# Substitutions in a nanobody against a YtkA-like domain

The target is a YtkA-like domain-containing protein from Actinomycetes.

Target sequence: MKVAGTRYTVTVLPADPVEVWVTSGRVEAVTLAAVMPSMGHARPPVGTVQADVGRFVAEEDMFAMDGVWELSITLSGAQGREVITFSAVIST

Starting nanobody, numbered sequentially: QVQLVESGGGSVQAGGSLRLSCAASGRTSSIPTMAWFRQAPGKERENVAVILLKSGYTYYAESVKGRFTISRDNAKNTVYLQMNSLKPEDTAVYYCAAFQRSNGNITKASTYDYWGQGTQVTVSS

A model of the two together, with the target as the first chain:
């Protein structure tokens, strides 16, 4: 799933473990957040580890149930900080 | 604050198998990542396999993919490396490692805060 902000472009695998692959820009840190709009509950943010240059993997599972989630990706790097937000349907 | 102890090393003929264990003790509750590294004489320490302890996500170096399996037993604070189809080029001292930081590169030795003493694996032809 491709998503783009003004500074960074990423491919997101929106299934546990969530992966973020940076395709444009140099990123040093990625933090993930998710909320189910139908439940109105935000979960605590999830950190990532870097499995390869520009490939970030969530440190823990993010999706407690199937449904529509709003994901927020916070990217920090050489081009500054950006948050990219999008919706995904999660089926486990 | 975290101690890691490897075991299970030894000598084996090419094509054989070994299982390494790494027992963690101390302040282990916040460790998100554990890994195996290896170092052959005259070479830099290189990543072999990584496991994220909360999710079970695994990563393997290309040279061992399909032959080695990393696994965990969180109840025992222990990580394993099953090594099958061993080759002479797998001969090295194998180290268990752990780190607590977010955003660290899991394949770089400099990311890891805690290290075991190492266990020798020797594969003869």
């Amino acid at each position: 799933m491709k998503v783009a902000g003004t500074r960074y472009t990423v491919t997101v695998l929106p299934a546990d473990p969530v992966e973020v692959w940076v395709t444009s820009g140099r990123v040093e840190a990625v933090t993930l957040a998710a909320v189910m709009p139908s439940m109105g509950h935000a979960r605590p943010p999830v950190g990532t580890v870097q499995a390869d240059v520009g490939r970030f993997v969530a440190e823990e599972d993010m999706f407690a149930m199937d449904g529509v989630w709003e994901l927020s990706i916070t990217l920090s790097g050489a081009q500054g900080r950006e948050v990219i937000t999008f919706s995904a349907v999660i089926s486990t | 604050q975290v101690q890691l102890v490897e075991s299970g090393g030894g000598s084996v003929q090419a094509g054989g198998s070994l299982r390494l264990s790494c027992a963690a003790s101390g302040r282990t509750s916040s460790i998100p990542t554990m890994a195996w590294f290896r170092q052959a004489p005259g070479k830099e320490r290189e990543n072999v396999a990584v496991i994220l302890l909360k999710s079970g996500y695994t990563y393997y170096a290309e040279s061992v993919k399909g032959r080695f399996t990393i696994s965990r037993d969180n109840a025992k604070n222990t990580v394993y490396l099953q090594m099958n189809s061993l080759k002479p080029e797998d001969t090295a001292v194998y180290y268990c490692a752990a780190f607590q930081r977010s955003n660290g590169n899991i394949t770089k030795a400099s990311t890891y805060d805690y290290w075991g003493q190492g266990t020798q694996v020797t594969v003869s032809s």

All structures and binding outcomes here are computed predictions, with no experiment behind them.

## N105D and I106E

Putting N105D and I106E into CDR3 brings a large predicted loss. In the parent, N105 only grazes target Q50, but I106 lies against target V49 and A51 and pairs its backbone with Q50. The mutant cannot be placed reliably. A charge on that nonpolar patch is the likelier culprit, though D105 may contribute.

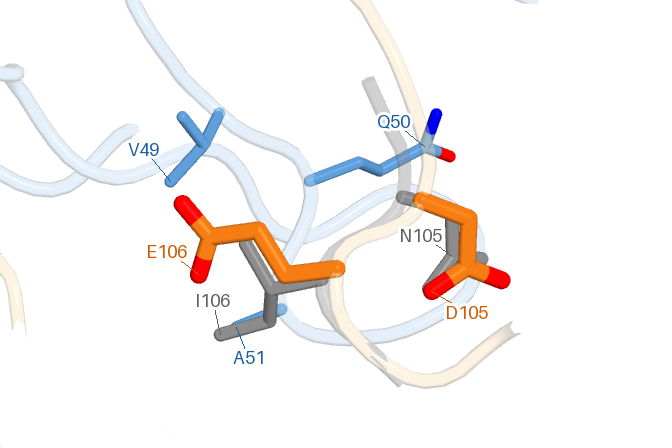
I106E and N105D overlaid on the parent's pose near target V49, Q50 and A51, with old side chains gray, new ones orange and target residues blue. Here and below, any dashes link polar atoms that lie close in one sampled model; only those that persist from model to model count as bonds in the text.

## T107N

With T107N in CDR3, the modelled interface improves. Threonine hardly reaches target A51, whereas asparagine hydrogen-bonds to its backbone, plausibly securing the loop along that strand. Elsewhere, binder P32 gains contact with target E59, while binder Y57 loses target R55 and V57, and binder S102 loses its bond to E59. This mutant becomes the parent.

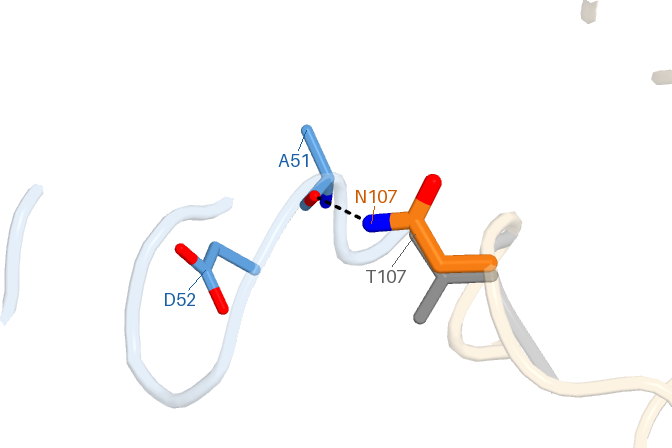
T107N beside target A51 and D52.

## Y59L

Y59L in CDR2 leaves predicted binding about the same. The tyrosine skims target A51, R55 and V57, and leucine skims only R55, while binder Y57 regains contact with V57. The ring seems to contribute little here, and the parent stays.

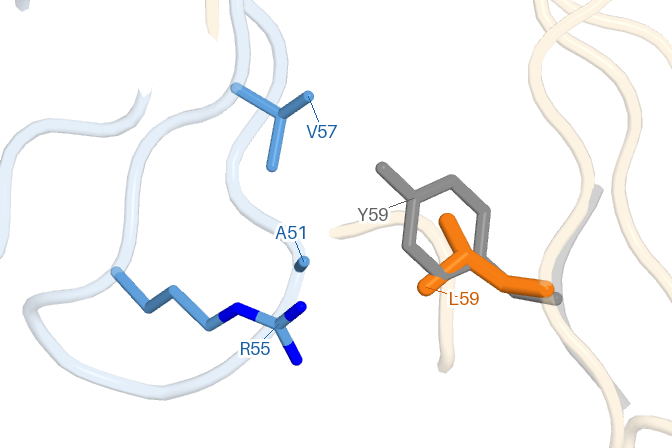
Y59L near target A51, R55 and V57.

## K54E and I106F

The K54E and I106F mutant is far less likely to bind, by the model, and has no dependable placement. K54 in CDR2 forms a salt bridge with target E60, which glutamate would be expected to repel. Phenylalanine may also be too bulky for the site of I106 against target V49, Q50 and A51.

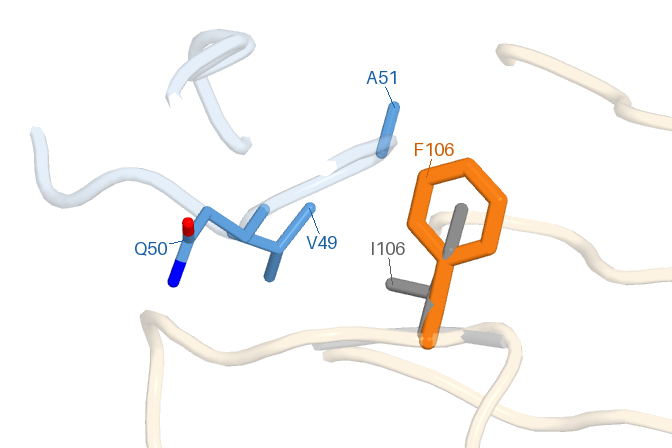
I106F overlaid on the parent's pose at target V49, Q50 and A51.

## K54N and I106W

K54N with I106W underperforms badly in silico, leaving the binding geometry uncertain. Asparagine avoids repelling target E60 but still cannot form the salt bridge, and tryptophan asks for even more room beside target V49 and A51. Either substitution could account for the result.

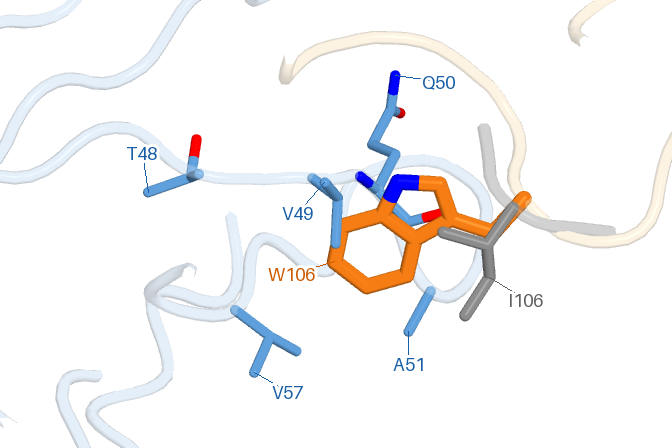
I106W on the parent's pose, with target T48 to A51 and V57.

## S55Y and G104S

After S55Y and G104S, the modelled interaction gets much weaker. S55 in CDR2 sits at the fringe of the target's acidic E59, E60 and D61 loop, where tyrosine may crowd. G104 in CDR3 bonds backbone to backbone with target Q50, which serine could in principle also do. No reliable complex emerges to separate their effects.

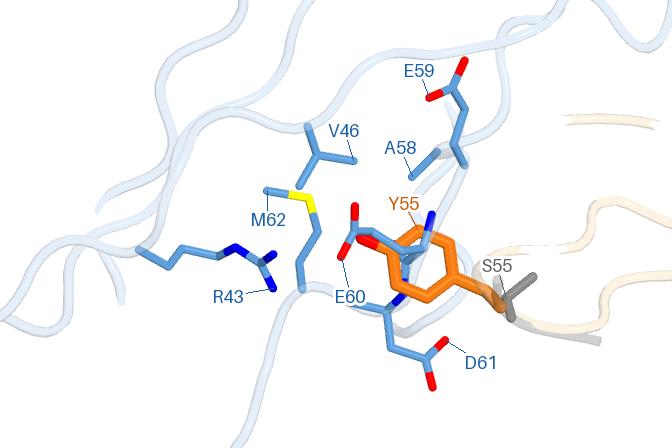
S55Y on the parent's pose, near target R43, V46 and A58 to M62.

## N105H

N105H makes no appreciable predicted difference. Histidine rests against target Q50, which asparagine only brushes, and binder Y57 recovers its contacts with target R55 and V57. However, binder N107 loses its hydrogen bond to target A51. The changes may cancel, and the substitution is not kept.

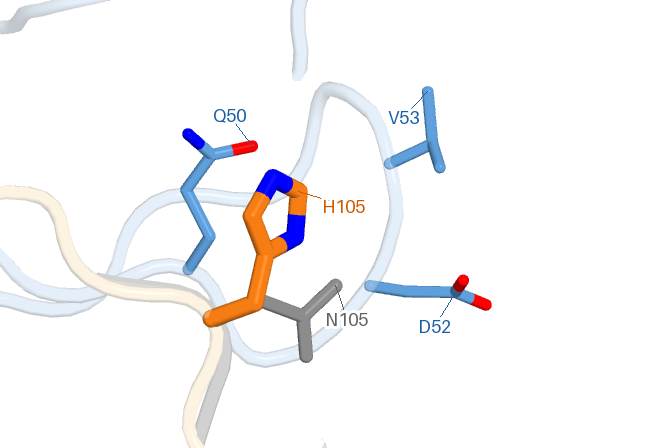
N105H beside target Q50, D52 and V53.

## P32I and F99L

Together, P32I in CDR1 and F99L in CDR3 give a predicted gain and are carried forward. Isoleucine keeps proline's contact with target E59, while leucine touches target V49 less than phenylalanine does. Binder S102 regains its hydrogen bond to E59, so the loops may settle more favorably, but neither substitution can be credited alone.

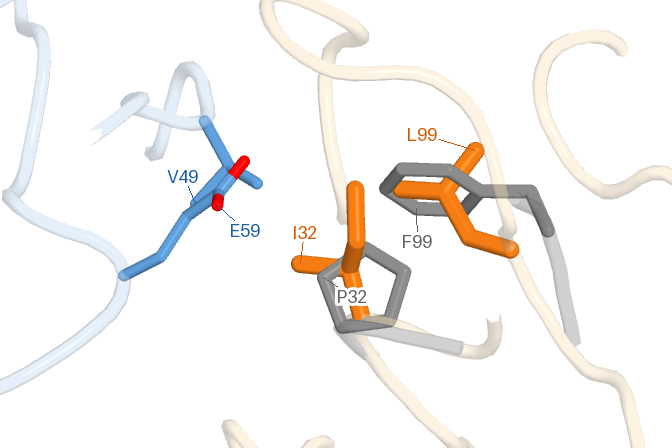
P32I and F99L with target V49 and E59.

## Y57T and N105Q

The mutant carrying Y57T and N105Q outperforms the parent in silico and replaces it. In CDR2, threonine gives up the tyrosine's packing against target P17 and V57, just grazing P17. Glutamine, longer than asparagine, now lies against target Q50. Hydrogen bonds from binder N103 to the target T48 side chain and from binder N107 to target A51 disappear, so the contacts do not readily explain the gain.

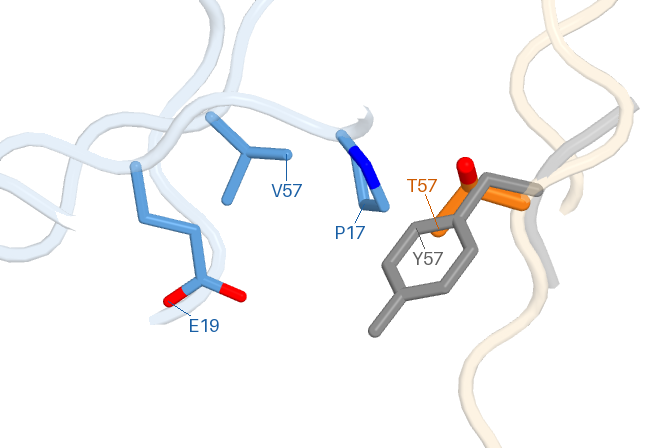
Y57T near target P17, E19 and V57.

## S102H and I106T

With S102H and I106T in CDR3, the modelled interface deteriorates sharply, and no trustworthy arrangement remains. Histidine may not reproduce the small serine's hydrogen bond to target E59. Threonine is branched like isoleucine, but offers target V49 and A51 less nonpolar surface.

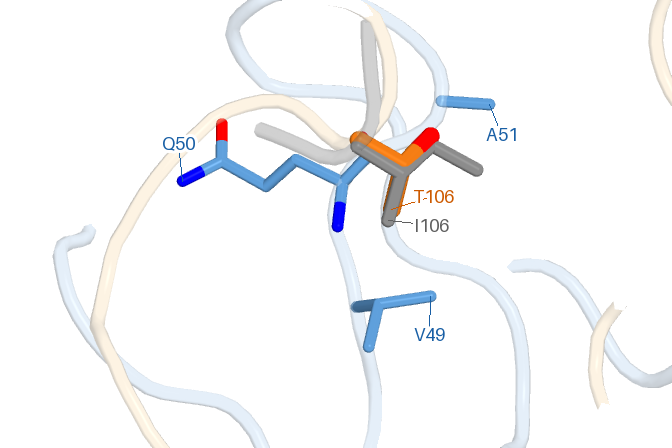
I106T overlaid on the parent's pose at target V49, Q50 and A51.

## S102Y and I106T

Pairing S102Y with I106T produces a heavy predicted loss and an unresolved placement. Tyrosine has a hydroxyl, but probably holds it too far out to replace serine's bond to target E59. Because I106T is present again, the cost of enlarging binder position 102 remains unclear.

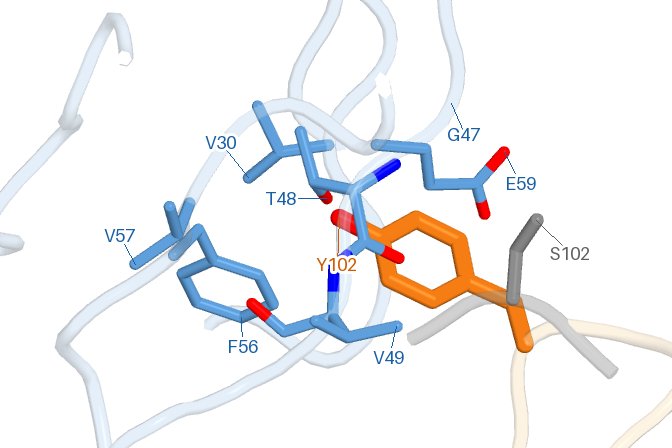
S102Y on the parent's pose, among target residues including G47, T48, V49 and E59.

## Q100V and Q105N

Q100V and Q105N in CDR3 perform on a par with the parent in silico, and neither is kept. Binder position 100 makes no lasting target contact with either side chain. Returning to N105 loosens contact with target Q50 but restores the bond from binder N107 to target A51, mirroring the trade seen with N105H.

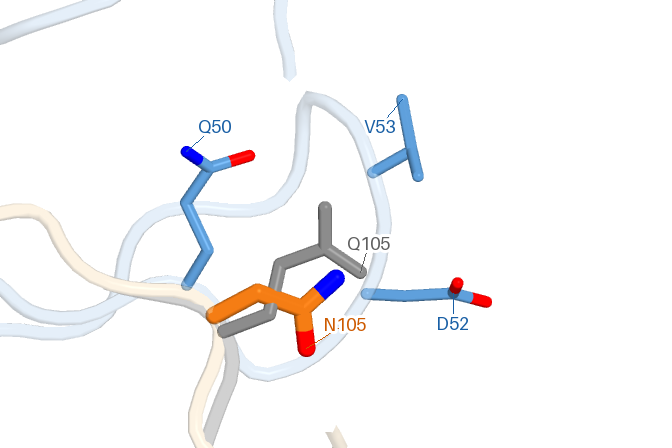
Q105N beside target Q50, D52 and V53.

## T57L and S102D

By the model, T57L with S102D is much less likely to bind and finds no convincing fit. Aspartate replaces a hydrogen-bond donor to target E59 with a like charge, a plausible source of repulsion. T57 has only marginal contact with target P17, which says little about leucine's effect.

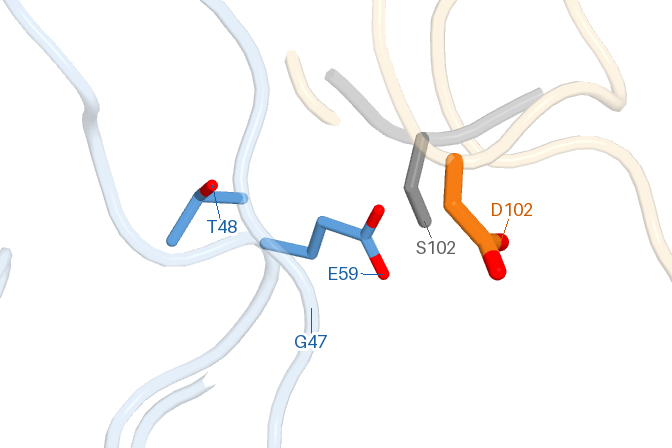
S102D on the parent's pose, near target G47, T48 and E59.

## K54H and N103Y

K54H and N103Y make the modelled interaction far weaker, with no clear binding orientation. Mostly neutral histidine is a poor salt-bridge partner for target E60. N103 in CDR3 nestles against target A29 and hydrogen-bonds to the target V30 backbone, while its own backbone engages target T48 and Q50. Tyrosine probably cannot fit that compact network.

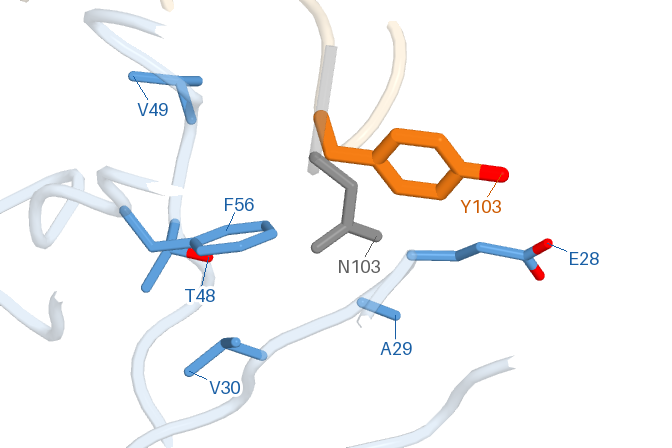
N103Y on the parent's pose, with target E28 to V30, T48, V49 and F56.

## S55L and T57L

Introducing S55L and T57L into CDR2 causes a steep predicted loss, and the nanobody's position becomes uncertain. In this parent, S55 sits against target E60, a charged neighbor that probably suits serine better than leucine. T57L, near target P17, also appears in the preceding mutant, so it may share the blame.

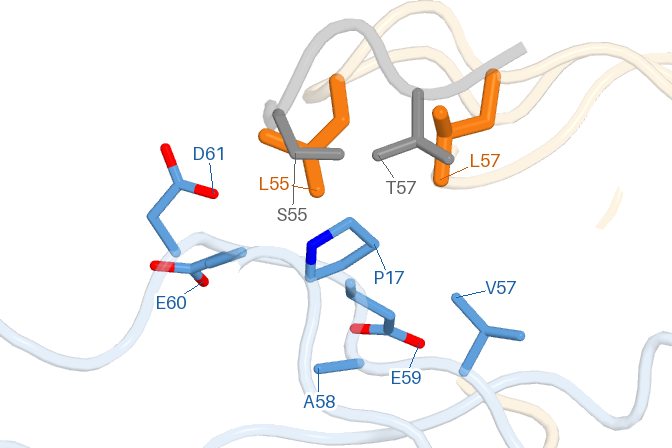
S55L and T57L near target P17 and V57 to D61.

## S55K, S102R, N103E and N107F

Combining S55K, S102R, N103E and N107F makes the modelled interface deteriorate severely, leaving no credible complex. Lysine and arginine look complementary to target E60 and E59, but may be too long to replace serines. Glutamate lacks the amide N103 offers the target V30 backbone, and phenylalanine adds bulk near target A51. The individual effects cannot be separated.

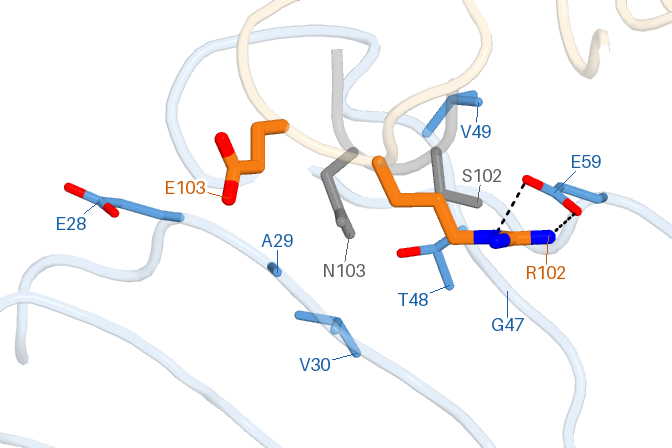
N103E and S102R with target E28 to V30, G47 to V49 and E59.

## T33A, G104V, N107R and T111N

Combining T33A in CDR1 with G104V, N107R and T111N in CDR3 makes the modelled interaction stronger, and all are kept. Arginine hydrogen-bonds to the backbone of target A51, which the parent's N107 scarcely reaches. Valine preserves the backbone pairing with target Q50, so glycine is not essential there. A33 drops a faint contact with target V49, and binder position 111 has no steady contact before or after. R107 is a tempting explanation, but no mutant isolates it.

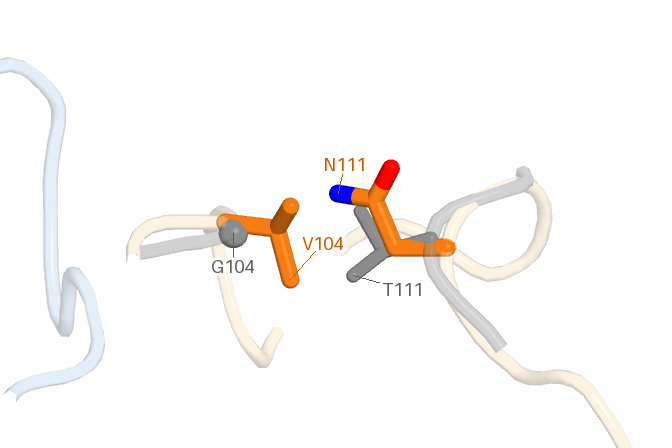
G104V and T111N, with no target residue close enough to be drawn.

## The resulting design and what the target wants

The last mutant is the best overall and is far more likely to bind than the start, by the model. It carries P32I, T33A, Y57T, F99L, G104V, N105Q, T107R and T111N.

Final sequence: QVQLVESGGGSVQAGGSLRLSCAASGRTSSIIAMAWFRQAPGKERENVAVILLKSGTTYYAESVKGRFTISRDNAKNTVYLQMNSLKPEDTAVYYCAALQRSNVQIRKASNYDYWGQGTQVTVSS

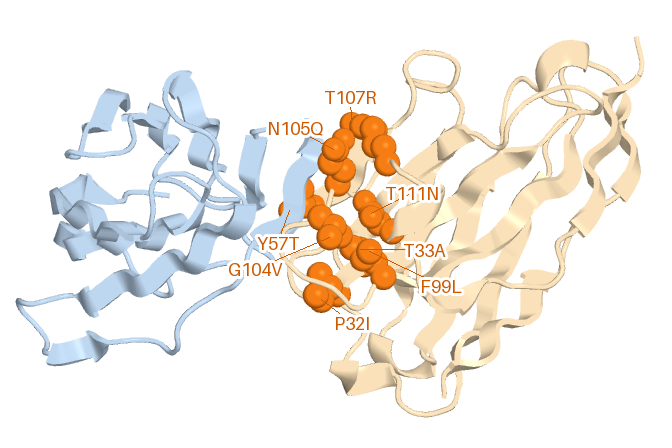
The final complex, with the target pale blue, the binder pale orange and side chains that differ from the start as orange spheres.

The predictions favor a CDR3 that pairs with the target's T48 to A51 strand through the backbones of binder positions 103, 104 and 106. They favor a compact amide at 103, isoleucine at 106 against target V49 and A51, and a hydrogen-bonding side chain at 107 that reaches the A51 backbone. Facing the target's acidic loop, the preferred binder keeps positive K54 and small S55 at E60, with the S102 hydroxyl and I32 at E59. Binder positions 59 and 105 appear more forgiving.

The same predictions argue against acidic residues facing target E59 and E60, bulky replacements at binder 55, 102 and 103, and polar or aromatic residues at binder 106. Each of those warnings is an inference from mutants with several substitutions.